# Side-chain swaps in a minibinder against GrdX

A lone tryptophan, set in a loop just ahead of a helix, marked the binding site on the target, the GrdX protein from Bacillota. The starting design was a 64-residue minibinder that met this site with its first two helices and the loop between them. Every structure and effect described here was predicted, and none came from a measurement.

Target sequence: MKELIVTNNPLVNEKFNAVMDVEYREVDFLGILEVMRDRIHSGHKLLTHPLSSSLKPNETPYKSAILSAKSFGSVDFESLSIIESSIESTKKFQRDKKTPNWSPNCLEDFQVIDSSVIEQAVDMKKHM

Starting binder sequence: SSIERTAKAYFRIIGERIEKIDAEDLKSTLEDLLKEFEKKVEESGSEDFKELVKLAREILRKLQ

This is the structural model for those sequences.
């Protein structure tokens, strides 16, 4: 069964599209958290924490998360609490500090770091 | 390897942050990243992440 990746990271889309279900959206950091929230309202559960990285949500433009493959027919309140808190934290960081104008090479590096979080999560689950 | 690629990405990001964010934001970011780098060293023994720990500590010392 293929778990769902929700991501705005083109590297994650490229790397995982053949082996997992990937919802790739060309939206900003806050936008992709809102896509994750929509999936949670549809009954999917978060399997990774969207703000687990030490990179701040006003600095990195990219975020990926893994959600459950199936909808459970009701909203998972733990997932909803996590995503709402993540959205509020992101709004606060972005109000306080603007995302720097990163070079193209630095943007690629942020993509690599975000992808590594997904890679680690996928490696941990391959025994399940 | 994926861990080497990730470490190289962090080296470049730290370099660009020095140029583009103010000292208080850089200090806060490096304090958080240092914890993550130390965890990566504990989990993997990666020499690249050991070098990232040294780098972060040196920059933090200079920002005091």

The binder's first helix ran along target Asp109, Val112 and Ile113 toward that tryptophan, Trp102. Its second helix faced target loop residues Ser54, Lys56, Glu59 and Lys97.

## Arginine in place of Tyr10

Binder Tyr10, in the first helix, rested against target Ile113. With arginine there, predicted binding was far weaker, and the starting design stayed. The model could not place the mutant reliably; a charged group probably made a poor substitute for an aromatic ring beside this nonpolar residue.

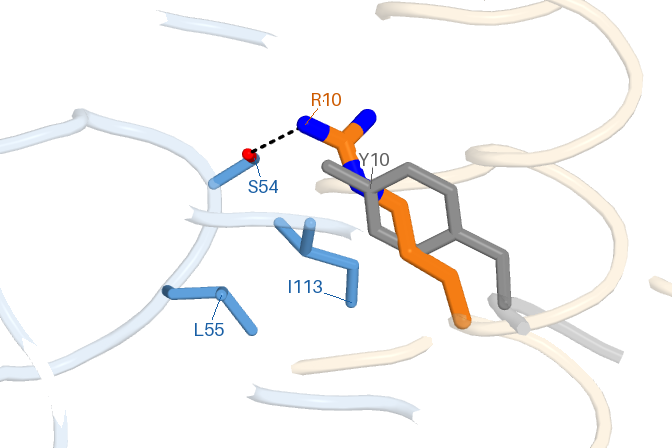
Arginine (orange) in place of binder Tyr10 (gray), with target Ser54, Leu55 and Ile113 in blue. Each close-up shows one of several predicted models, with close polar atoms joined by dashes; only those that persist from model to model count as bonds in the text.

## Serine in place of Asp25

In the second helix, binder Asp25 lay against target Lys97 and formed a salt bridge with it. The calculation favored the serine mutant, which became the running best. Ser25 only grazed Lys97, so the contacts did not explain the gain.

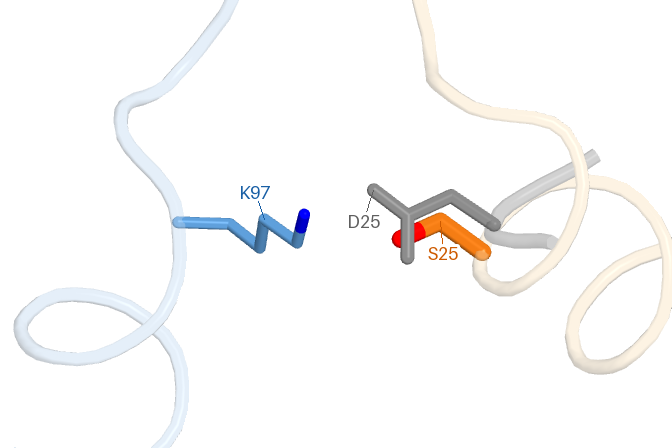
Serine in place of binder Asp25, with target Lys97.

## Phenylalanine in place of Ile21

Ile21, in the binder's loop, made only glancing contact with target Glu59, Pro100 and Trp102. The phenylalanine mutant was much less likely to bind, by the model, and was dropped. No dependable complex emerged, perhaps because the rigid ring needed more room than this corner offered.

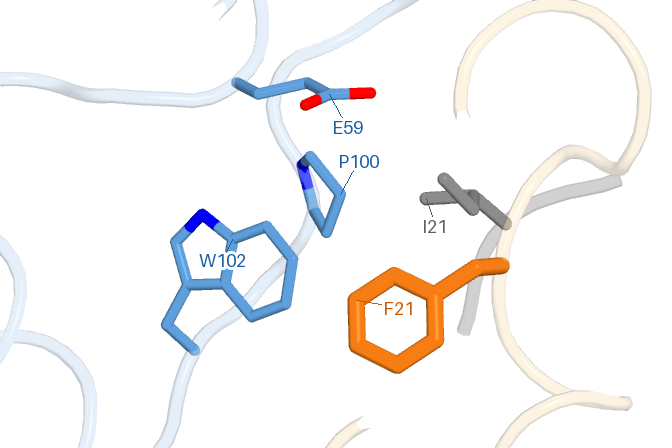
Phenylalanine in place of binder Ile21, laid onto the earlier design's pose, with target Glu59, Pro100 and Trp102.

## Arginine in place of Ala9

Binder Ala9, in the first helix, sat against target Asp109, Val112 and Ile113. The swap was strongly disfavored by the calculation and was not kept. Although arginine could in principle pair with Asp109, the binder's placement was too uncertain to show why it fared poorly in this sequence.

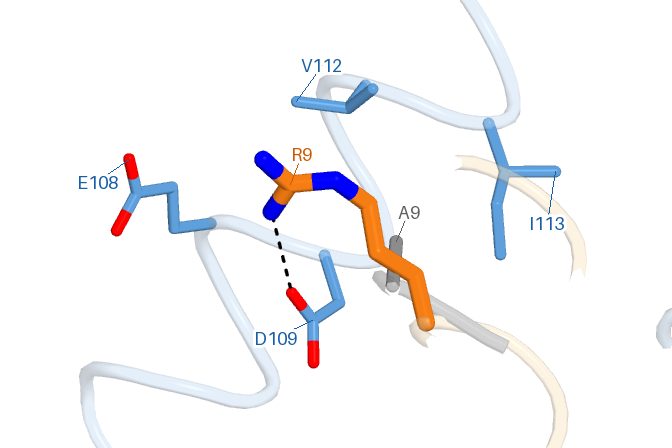
Arginine in place of binder Ala9, with target Glu108, Asp109, Val112 and Ile113.

## Glycine in place of Ile13 and lysine in place of Ile21

From the first helix, binder Ile13 nestled among target Cys106, Asp109, Phe110 and Ile113, while binder Ile21 brushed target Glu59, Pro100 and Trp102. The double mutant was predicted to bind far more weakly and was set aside. It had no well-defined bound position. Glycine removes nonpolar packing and tends to loosen helices, a plausible cause, though its effect could not be separated from that of the lysine.

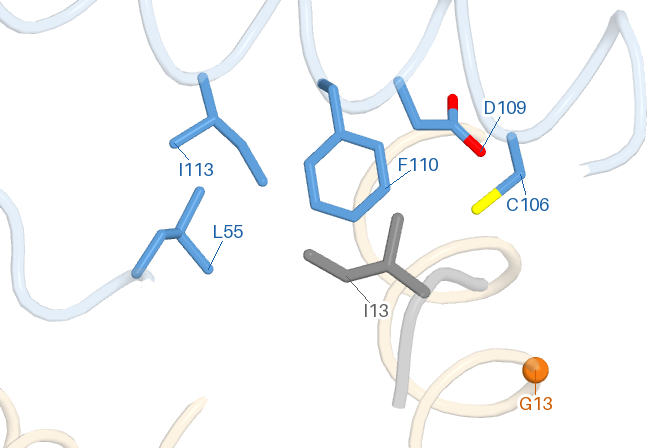
Glycine in place of binder Ile13, laid onto the earlier design's pose, with target Leu55, Cys106, Asp109, Phe110 and Ile113.

## Proline in place of Ala9

This swap returned to binder Ala9, whose methyl group met target Asp109, Val112 and Ile113. Predicted binding was weaker, so alanine stayed. The mutant gave no trustworthy contacts to inspect. Proline lacks the backbone hydrogen that helical hydrogen bonding needs, and it may have distorted the first helix.

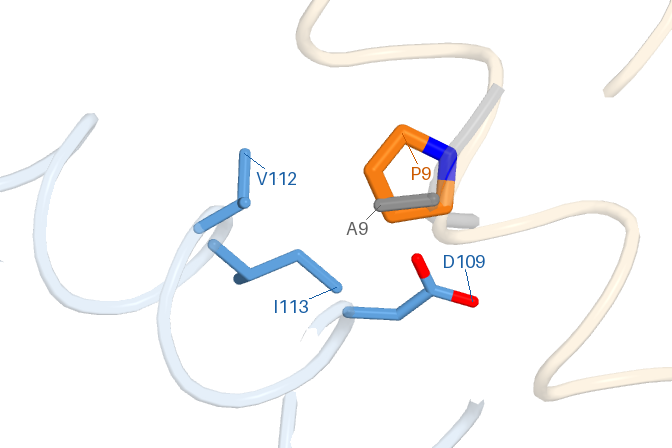
Proline in place of binder Ala9, with target Asp109, Val112 and Ile113.

## Tryptophan in place of Arg5 and asparagine in place of Leu33

Binder Arg5, early in the first helix, touched target Val112 and lay near the like charge of target Lys15. Binder Leu33, in the second helix, leaned on target Ser54. The calculation heavily disfavored the pair, and the running best stood. No reliable arrangement was found. Any relief of charge repulsion may have been outweighed by the bulky tryptophan, the loss of a helix-friendly leucine, or both.

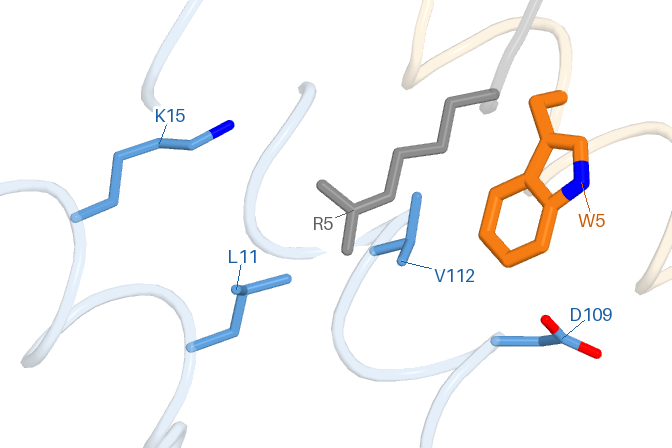
Tryptophan in place of binder Arg5, laid onto the earlier design's pose, with target Leu11, Lys15, Asp109 and Val112.

## Asparagine in place of Arg17

Binder Arg17, late in the first helix, formed a salt bridge with target Glu59 and lay against target Trp102. The asparagine mutant was more likely to bind, by the model, and was carried forward along with Ser25.

Asn17 kept the Trp102 contact without the salt bridge, and the binder shifted. Its Tyr10 reached target Leu55, and its Ile21 settled against target Glu59 and Trp102. Binder Arg5, Ile13 and Glu16 lost their packing with target Val112, Ile113 and Trp102, respectively. Removing the long, charged side chain may have allowed a better overall fit.

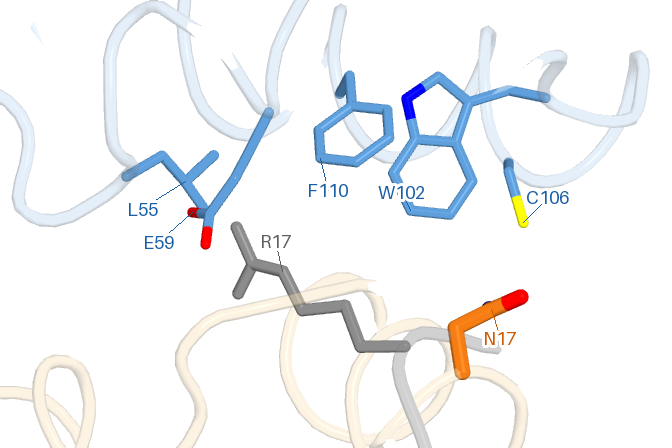
Asparagine in place of binder Arg17, with target Leu55, Glu59, Trp102, Cys106 and Phe110.

## Arginine in place of Ala9 and methionine in place of Asn17

Binder Ala9 still faced target Asp109, Val112 and Ile113, and binder Asn17 touched target Trp102. This mutant was predicted to bind far more tightly and became the running best.

Arg9 kept all of alanine's partners and added a salt bridge to Asp109, while Met17 lay against Trp102, a natural partner for its flexible, nonpolar side chain. The binder moved again. Its Arg12 met target Asn105, and its Glu16 regained contact with Trp102 and a hydrogen bond to the backbone of target Ser103. Binder Thr6, Tyr10 and Ile21 drew away from target Ser116, Leu55 and Glu59, respectively.

The earlier, strongly disfavored Arg9 mutant differed from this one only in having arginine at position 17. Methionine was therefore much preferred there when Arg9 was present, possibly because it let the helix seat differently. Met17 was never tried with Ala9, so the gain could not be divided between the two swaps.

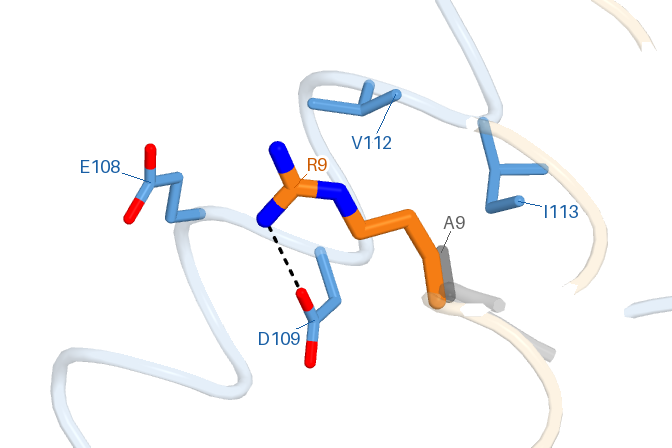
Arginine in place of binder Ala9, with target Glu108, Asp109, Val112 and Ile113.

## Valine in place of Ile21

Binder Ile21 now rested on target Pro100. Shortening it to valine left predicted binding essentially unchanged, and isoleucine was retained. Val21 only skimmed Pro100 and Trp102, while binder Arg12 and Lys20 lost their packing with target Asn105 and Trp102, respectively. These contacts apparently contributed little.

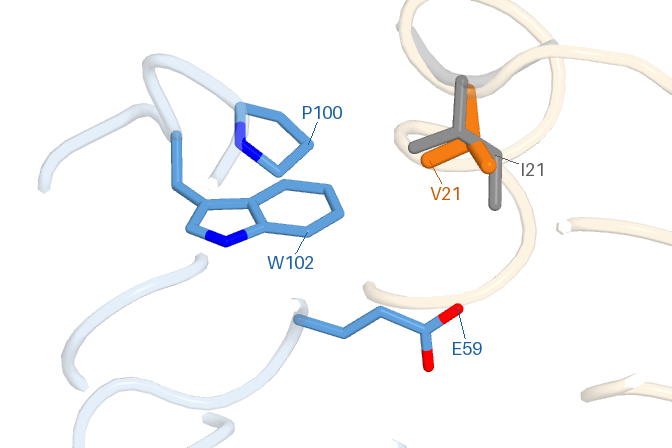
Valine in place of binder Ile21, with target Glu59, Pro100 and Trp102.

## Tyrosine in place of Ile13 and asparagine in place of Lys40

Binder Ile13 was tucked against target Asp109 and Phe110, and Lys40, in the binder's second helix, hydrogen-bonded to target Gln120. By the model, this mutant was far less likely to bind, and it was discarded. Its placement was unreliable. Tyrosine may have crowded the target helix, or asparagine may have fallen short of Gln120; neither swap was tested alone.

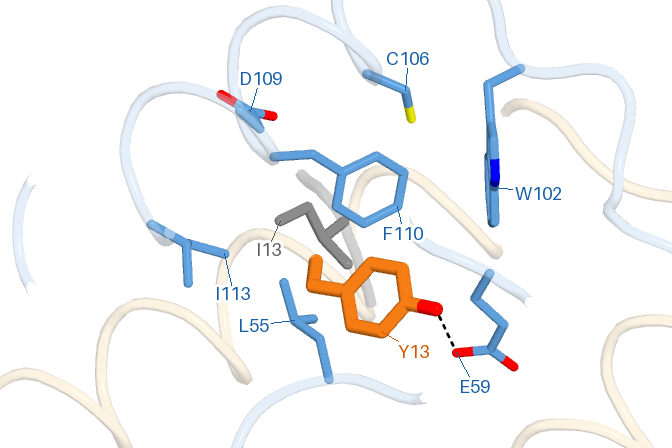
Tyrosine in place of binder Ile13, with target residues including Trp102, Cys106, Asp109, Phe110 and Ile113.

## Methionine in place of Lys20

At the end of the first helix, binder Lys20 touched target Trp102 and hydrogen-bonded to the backbone of target Asn101. The calculation had no clear preference, so lysine stayed. Met20 gave up the hydrogen bond and lay against target Pro100 and Trp102, which suggested a roughly even trade of polar contact for nonpolar packing.

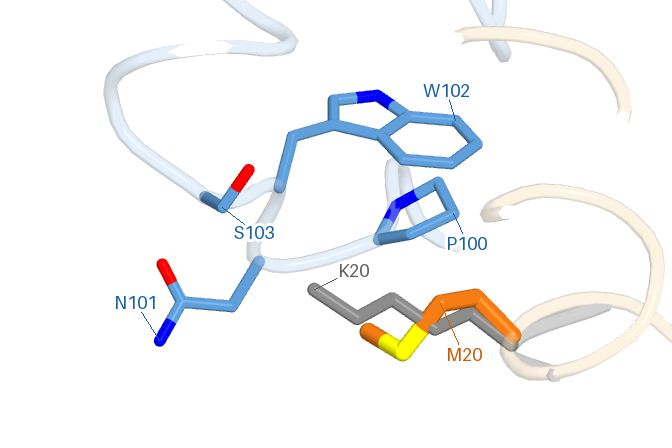
Methionine in place of binder Lys20, with target Pro100, Asn101, Trp102 and Ser103.

## Leucine in place of Arg9 and histidine in place of Glu24

Binder Arg9 paired with target Asp109 and also touched Val112 and Ile113, whereas Glu24, in the binder's second helix, had no lasting target contact. Predicted binding weakened, and neither swap was kept. Leu9 still met Asp109 and Val112 but lost Ile113 and the salt bridge, and His24 found no steady partner. Binder Ile13 gained contact with Ile113, while binder Arg12 stopped packing against Asp109. The missing charge pair seemed the likeliest cause, although an effect of histidine could not be excluded.

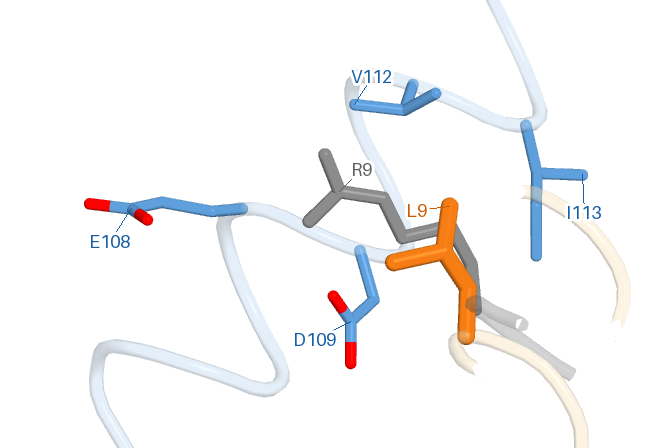
Leucine in place of binder Arg9, with target Glu108, Asp109, Val112 and Ile113.

## Leucine in place of Glu16

Binder Glu16, in the first helix, lay against target Trp102 and Cys106 and hydrogen-bonded to both the backbone and side chain of target Ser103. Leucine was disfavored by the calculation, and glutamate remained. Leu16 kept only Cys106. Binder Arg12 and Met17 lost their packing with target Asn105 and Trp102, and binder Lys20 lost its bond to target Asn101. New contacts from binder Thr6 and Ile13 to target Ser116 and Ile113 evidently did not compensate. The carboxylate had probably anchored this end of the helix to the target loop.

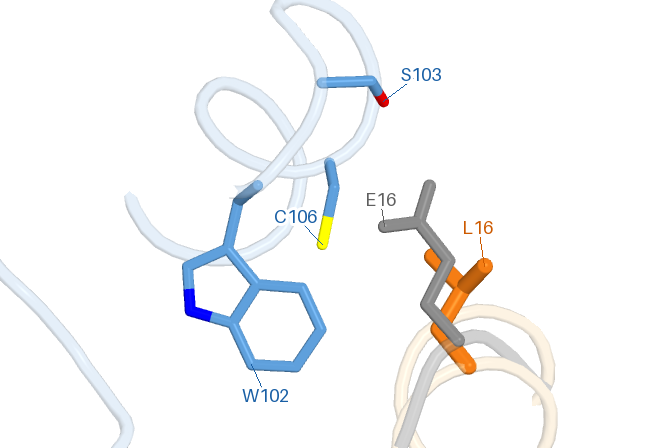
Leucine in place of binder Glu16, with target Trp102, Ser103 and Cys106.

## Glutamate in place of Ser25

In the running best, binder Ser25 hydrogen-bonded to target Lys97. The glutamate mutant was predicted to bind about as tightly and was not adopted. Glu25 hydrogen-bonded to target Asn58 and touched target Glu59 and Lys97, while binder Ser28 gained a hydrogen bond to target Lys56. Repulsion from nearby Glu59 may have cancelled these additions.

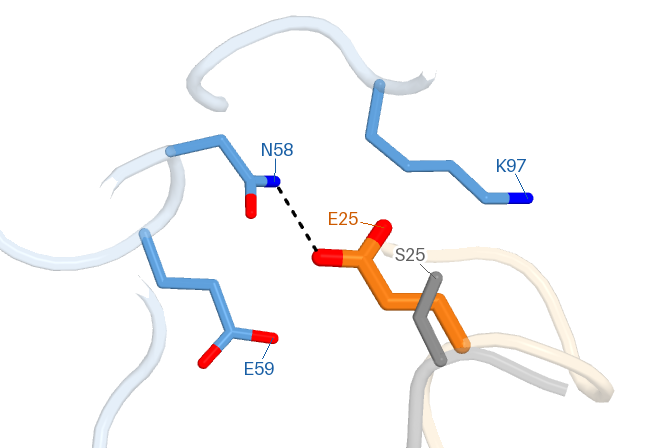
Glutamate in place of binder Ser25, with target Asn58, Glu59 and Lys97.

## Leucine in place of Ile21

The binder's loop residue Ile21 had target Pro100 as its packing partner. With leucine, binding was about equally likely, by the model, and the running best held. Leu21 reached target Glu59 and Trp102 as well as Pro100, and binder Glu24 formed a salt bridge with target Lys97. The structure did not reveal why these extra contacts brought no gain.

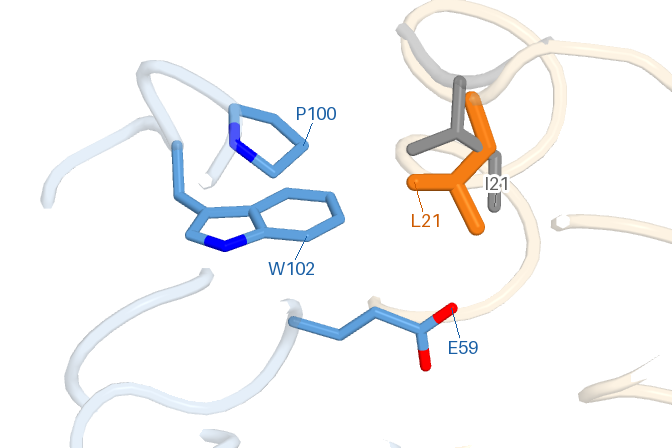
Leucine in place of binder Ile21, with target Glu59, Pro100 and Trp102.

## The overall best design

The best design carried arginine in place of Ala9, methionine in place of Arg17 and serine in place of Asp25. Its predicted binding was far stronger than that of the starting design, and its interface was modelled with confidence.

Final binder sequence: SSIERTAKRYFRIIGEMIEKIDAESLKSTLEDLLKEFEKKVEESGSEDFKELVKLAREILRKLQ

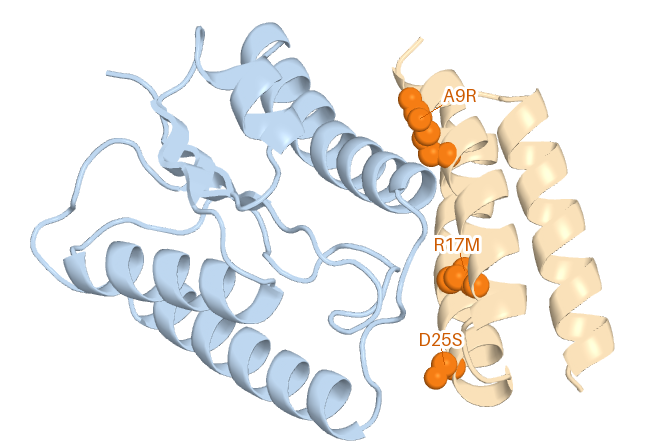
The whole final complex, with the target in pale blue, the binder in pale orange and the side chains that differ from the start as orange spheres.

## What the predictions favored against GrdX

The binder's first helix carried most of the interface. Against the target helix, the predictions favored Tyr10 on target Ile113 and Ile13 on target Phe110, with binder Arg9 and Arg12 both pairing with target Asp109. At the tryptophan loop, they favored a hydrogen-bond acceptor, Glu16, for target Ser103 and an uncharged residue at position 17 against target Trp102. Arg9 was favored alongside Met17 but strongly disfavored alongside Arg17, so these positions were best chosen together.

Around the binder's loop there was more latitude. Position 20 accepted lysine or methionine, and position 21 isoleucine, valine or leucine. At position 25, serine was preferred to aspartate and later matched by glutamate, so charge alone did not account for the preference. Along the second helix, binder Thr29, Asp32, Glu36 and Lys40 made polar contacts with target Glu59, Lys56, Ser54 and Gln120, and binder Leu33 covered target Ser54 and Leu55, though none was tested alone.

The predictions argued against arginine at binder position 10, proline at 9, leucine at 16 and phenylalanine at 21. They also cautioned against glycine or tyrosine at 13, leucine at 9, and tryptophan at 5 with asparagine at 33, although that evidence came only from paired swaps.